# Recognizing a HAD family phosphatase with a helical minibinder

This site on a HAD family phosphatase mixes nonpolar surface, supplied by proline, leucine and methionine, with charged and hydrogen-bonding side chains. A binder must cover the former without depriving the latter of water or partners. The candidate here is an 82-residue minibinder that meets the site with two helices.

Target sequence: MKRRNKRFRAVFFDIGNVLLRFEPGCMLRKFVQALGKNPTKVMAFLKAKGLIDSIERGRLPPQELYRRFCEYFGYQGSFKAFKRLWSDHFTLEPSTAAMLRAAAKRHKVYLLSNTNQIHYEFIRENYAFPRHIHGAFLSYELGLRKPEPAIYREALKRARVAPAETVFIDDVPENVEAARKVGINAILYPGPKELKRRLTELGVL

Starting binder: LGGLSEEEREEGKEIADAMRRVLDRGLYNFMEEMAEIYDKIQKVKSDKLRKALEKLNEEVAMDGLKAYEEQLAEIYSLKSQL

All structures and binding effects described here are computed predictions rather than experimental measurements. Each variant is made from, and compared with, the template, meaning the best design so far. Mutations are always in the binder, where positions 10 to 38 lie in the first helix and 56 to 76 in the second.

## Glutamate 14 to serine, glutamate 58 to aspartate, glutamate 69 to valine

Glu14 grazes target Lys193, Glu58 rests against target Asn38, and Glu69 forms a salt bridge with target Arg29. Computed binding goes down sharply, and no reliable pose emerges. Losing the salt bridge is a plausible cause, although the mutations cannot be separated.

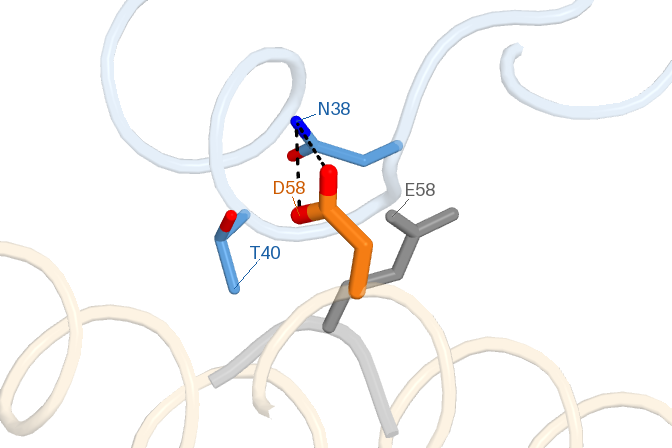
Glutamate 58 to aspartate near target Asn38 and Thr40, with the old side chain gray, the new one orange and target residues blue. The close-ups each come from a single predicted structure, whose polar contacts are dashed; the text counts only contacts that most of the models share.

## Aspartate 24 to asparagine, leucine 27 to methionine, asparagine 57 to leucine

Asp24 touches target Pro24, Leu27 touches target Leu28, and Asn57 hydrogen-bonds to target Asn38 and Thr40. Computed binding goes up, and this variant becomes the template.

Asn24 adds a hydrogen bond to target Glu23, Met27 lies over target Pro24 and Gly25, and Leu57 keeps contact with Thr40. Removing a negative charge beside Glu23 may help, especially as binder Arg20 now pairs with that carboxylate, but the gain belongs to the whole set.

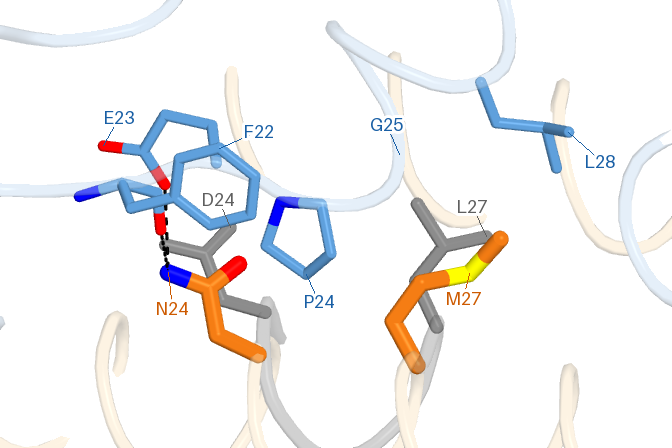
Leucine 27 to methionine and aspartate 24 to asparagine near target Glu23, Pro24, Gly25 and Leu28.

## Tyrosine 38 to histidine, alanine 61 to serine

Tyr38 covers target Thr40, Lys41 and Ala44, while Ala61 meets target Pro39. Computed binding is essentially unchanged, so the template stays. His38 gives up Lys41, and Ser61 adds a hydrogen bond to Thr40, perhaps offsetting that loss.

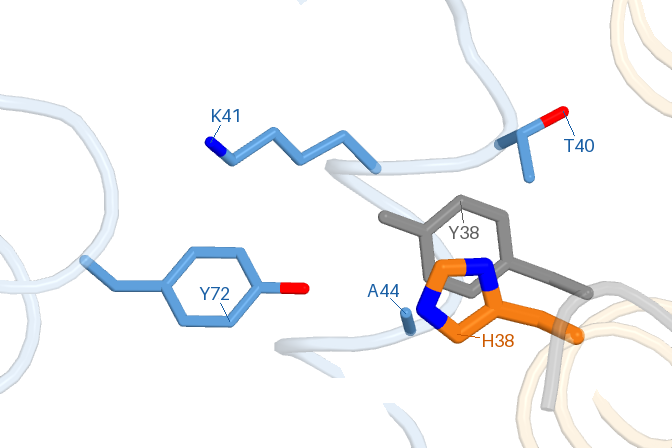
Tyrosine 38 to histidine near target Thr40, Lys41 and Ala44.

## Methionine 34 to valine, methionine 62 to glutamate

In the template, Met34 contacts target Met43 and Met62 contacts target Pro39. With both replaced, computed binding goes up, and the pair is carried forward.

Val34 fits against target Thr40 and Met43. Glu62 retains the proline contact and forms a salt bridge with target Arg29. Compact packing and better charge pairing could each contribute.

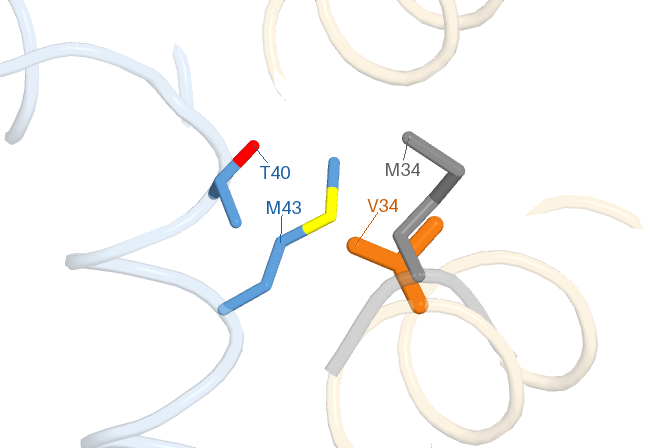
Methionine 34 to valine near target Thr40 and Met43.

## Alanine 61 to serine, glutamine 71 to threonine

Ala61 now sits against target Thr40 and Met43, while Gln71 has no persistent target contact. Computed binding goes down steeply, leaving no dependable pose. A hydroxyl may fit poorly at position 61 in this template, or the branched threonine may weaken the helix.

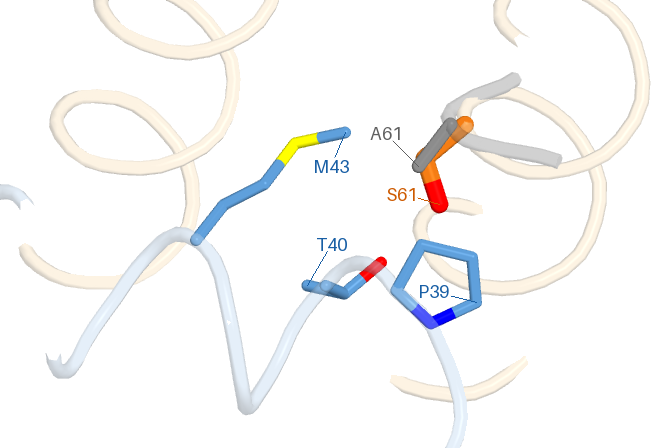
Alanine 61 to serine, overlaid on the template's pose, near target Pro39, Thr40 and Met43.

## Tyrosine 38 to histidine and alanine 61 to serine, on the current template

Here Tyr38 touches target Thr40 and Ala44, and Ala61 touches target Thr40 and Met43. This time computed binding goes down markedly.

The binder shifts, both new residues only brush Thr40, and binder Tyr68 loses its hydrogen bond to the backbone of target Gly25. The same pair is neutral before Val34 and Glu62 arrive, which suggests that the revised interface leaves less freedom here.

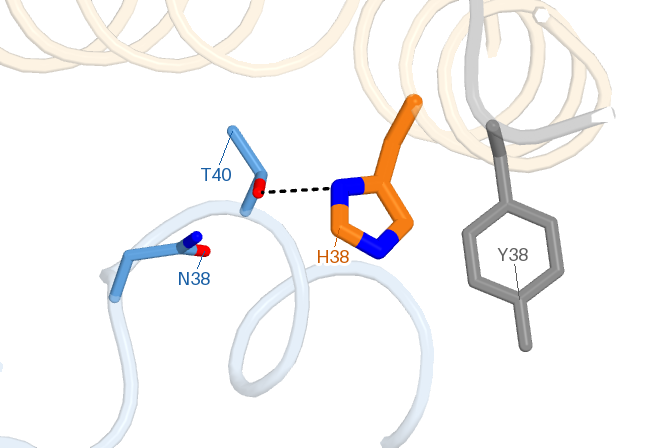
Tyrosine 38 to histidine near target Asn38 and Thr40, with the template overlaid on the variant's pose.

## Glutamate 10 to asparagine, alanine 35 to methionine

Glu10 skims target Lys193, and Ala35 lies against target Lys47. The result is a large drop in computed binding.

Met35 reaches target Met43 as well as Lys47, and binder Glu32 gains a salt bridge to that lysine. However, binder Asn24, Phe30 and Met31 each lose an interaction, so the longer side chain may be disturbing the seating of the first helix.

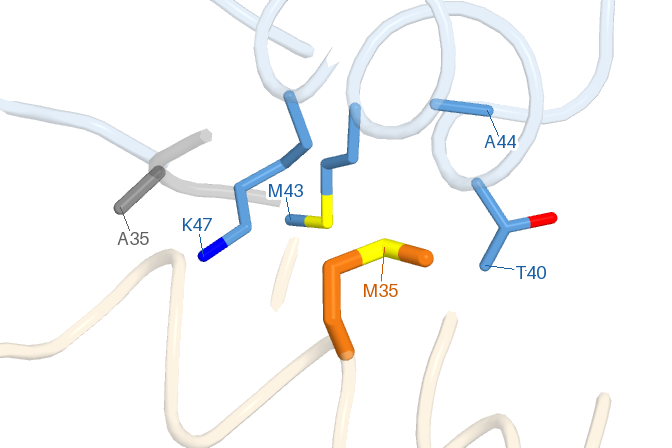
Alanine 35 to methionine near target Met43 and Lys47, with the template overlaid on the variant's pose.

## Alanine 16 to leucine, tyrosine 28 to leucine, leucine 56 to alanine

Of these residues, only Tyr28 steadily engages the target, at Phe22 and Pro24. Computed binding holds about level, and the template is kept. The new leucine at 28 retains Pro24, and binder Glu14 settles against target Lys193. The aromatic ring appears dispensable in this combination.

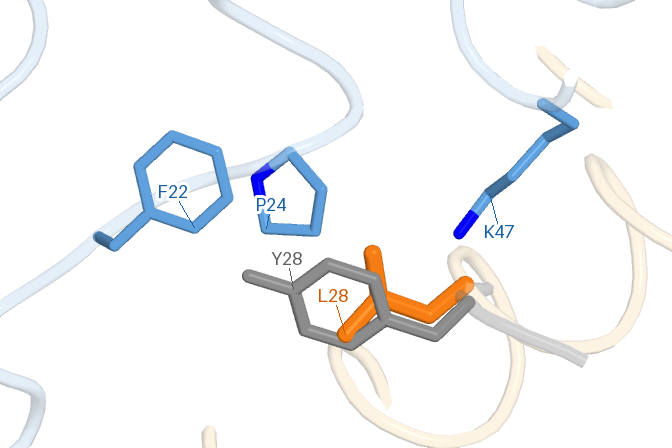
Tyrosine 28 to leucine near target Phe22, Pro24 and Lys47.

## Tyrosine 28 to leucine, glutamate 32 to aspartate, alanine 61 to serine

Tyr28 leans on target Phe22 and Pro24, Glu32 just reaches target Lys47, and Ala61 adjoins target Thr40 and Met43. Computed binding goes down heavily, and the binder cannot be placed reliably. Serine 61 is a suspect, since every variant carrying it on this template fares poorly, but it is never tested alone.

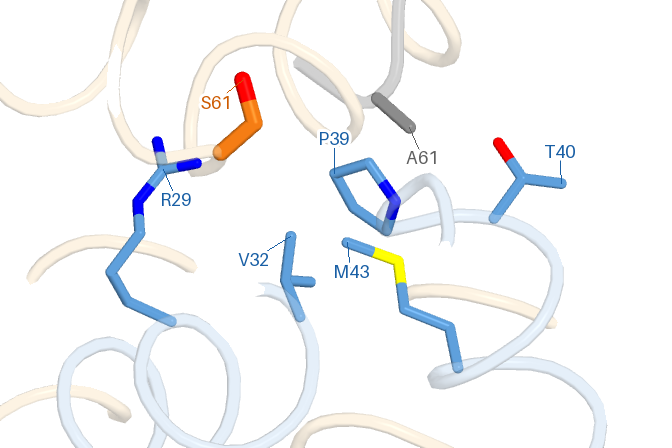
Alanine 61 to serine, overlaid on the template's pose, near target Pro39, Thr40 and Met43.

## Tyrosine 28 to phenylalanine, tyrosine 76 to phenylalanine

Tyr28 contacts target Phe22 and Pro24, and Tyr76 hydrogen-bonds to target Glu23. Without their hydroxyls, computed binding goes far down and the pose becomes uncertain. Because position 28 accepts leucine in an earlier variant, the lost bond to Glu23 is the likelier explanation.

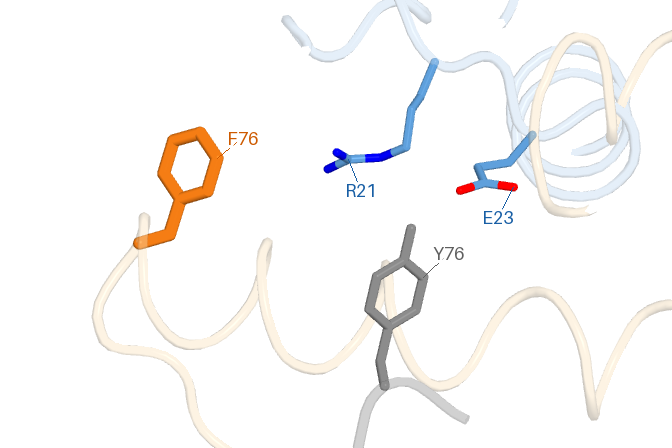
Tyrosine 76 to phenylalanine, overlaid on the template's pose, near target Arg21 and Glu23.

## Glutamate 14 to leucine, methionine 27 to glutamate, tyrosine 68 to tryptophan

Glu14 skirts the target from Pro190 to Lys193, Met27 covers target Pro24 and Gly25, and Tyr68 hydrogen-bonds to that glycine's backbone. Computed binding goes down greatly, with no trustworthy pose. Glutamate may bring charge onto a nonpolar patch, and tryptophan probably cannot reproduce the tyrosine's bonding geometry.

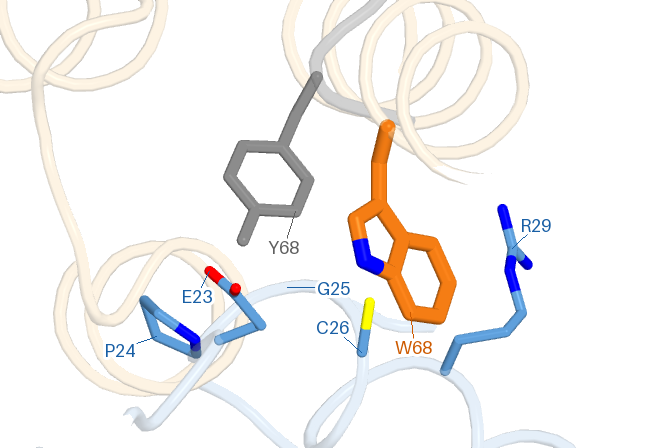
Tyrosine 68 to tryptophan, overlaid on the template's pose, near target Pro24, Gly25 and Cys26.

## Methionine 27 to threonine, glutamate 32 to tyrosine, tyrosine 76 to tryptophan

Met27 spans target Pro24 and Gly25, Glu32 grazes target Lys47, and Tyr76 bonds to target Glu23. Computed binding falls by a wide margin.

Tyr32 rests on Lys47, and Trp76 keeps a bond to Glu23 while touching target Arg21. Yet Thr27 no longer reaches Gly25, and binder Asn24 and Tyr68 lose their hydrogen bonds to Glu23 and Gly25, respectively. These losses seem to outweigh the added aromatic contact.

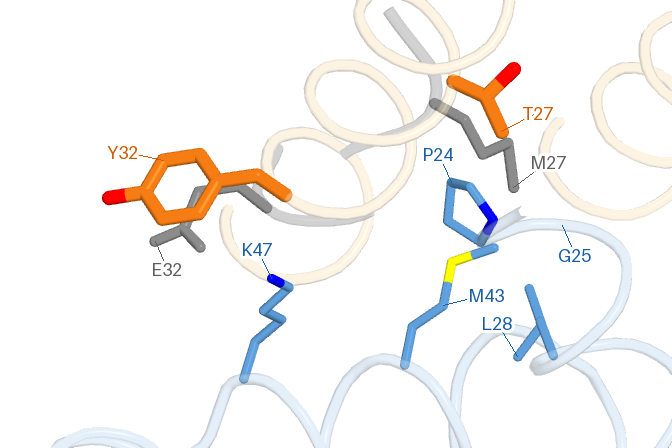
Methionine 27 to threonine and glutamate 32 to tyrosine near target Pro24, Gly25 and Lys47.

## Glutamate 10 to glutamine, glutamate 14 to aspartate, glutamate 69 to alanine

Glu10 and Glu14 lightly touch the target around Lys193, while Glu69 pairs with target Arg29. Computed binding goes down. Gln10 lies against Lys193, Asp14 has no steady partner, and Ala69 still touches Arg29 but cannot balance its charge. The missing salt bridge is the probable cost.

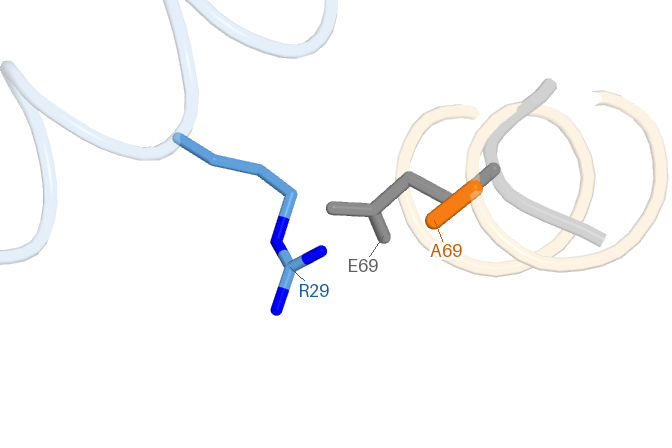
Glutamate 69 to alanine near target Arg29.

## Glutamate 58 to leucine, glutamate 62 to leucine

Glu58 hydrogen-bonds to target Asn38, and Glu62 pairs with target Arg29 while touching target Pro39. The exchange sends computed binding sharply down, and no clear pose remains. Leucine can make neither polar interaction, which likely matters, although earlier templates do accommodate nonpolar methionine at 62.

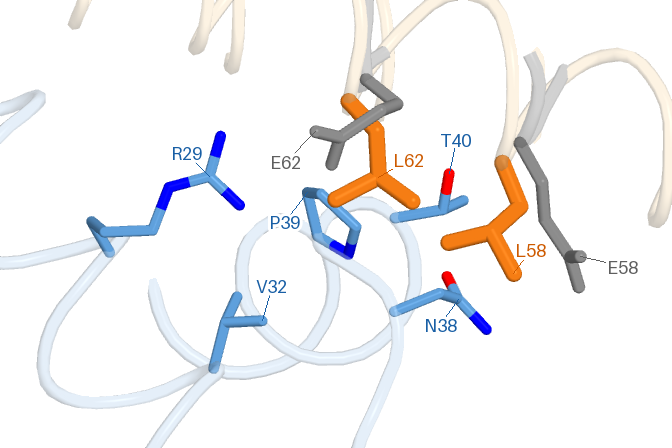
Glutamates 58 and 62 to leucine, overlaid on the template's pose, near target Arg29, Asn38 and Pro39.

## Glutamate 10 to arginine, leucine 57 to valine

Glu10 makes glancing contact with target Lys193, and Leu57 presses against target Thr40. Computed binding goes down severely, with the pose unresolved. Arginine may repel the lysine, or valine may be too short and less favorable in a helix; the contacts do not settle which.

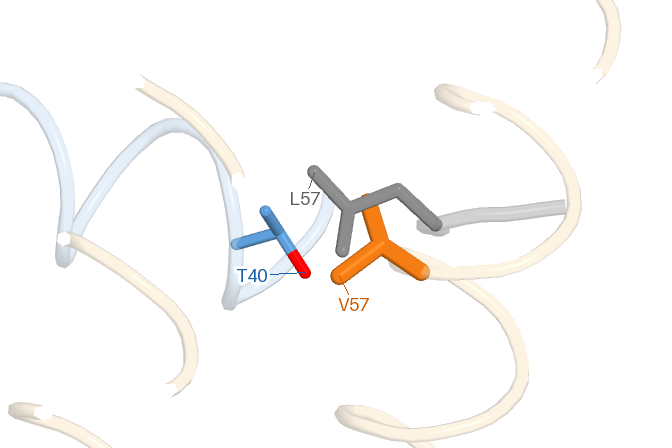
Leucine 57 to valine near target Thr40.

## What the site asks of a binder

The best design is the fourth variant, whose computed binding exceeds that of the start and whose interface is confidently predicted. Its new residues are Asn24, Met27, Val34, Leu57 and Glu62.

Final binder: LGGLSEEEREEGKEIADAMRRVLNRGMYNFMEEVAEIYDKIQKVKSDKLRKALEKLLEEVAEDGLKAYEEQLAEIYSLKSQL

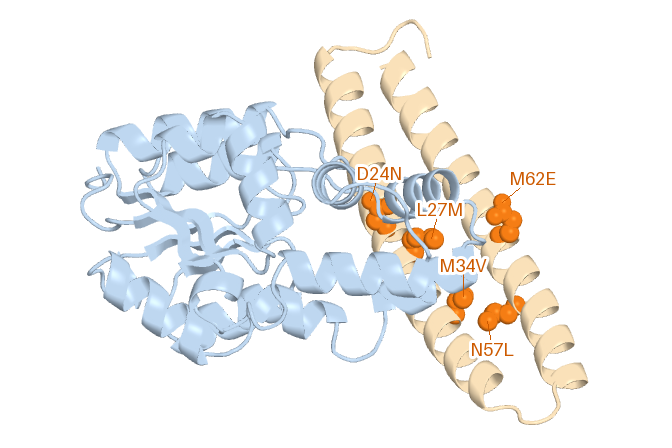
The final complex, with the target pale blue, the binder pale orange and side chains that differ from the start as orange spheres.

The predictions favor nonpolar packing flanked by matched polar partners, though each position's role is inferred from combined mutations. Binder Met27 covers target Pro24 and Gly25. Binder Phe30, Met31, Val34, Tyr38, Leu57 and Leu65 enclose the target helix from Pro39 to Lys47, with small alanines at 35 and 61.

Around this core, target Glu23 is best served by hydrogen-bond donors at binder positions 24 and 76 and by arginine at 20. The backbone of target Gly25 calls for tyrosine at 68, target Arg29 for glutamates at 62 and 69, and target Asn38 for glutamate at 58.

On this template, the predictions argue against bulk at 35, a hydroxyl at 61, a short or charged residue at 27, and trading the flanking polar partners for hydrocarbon.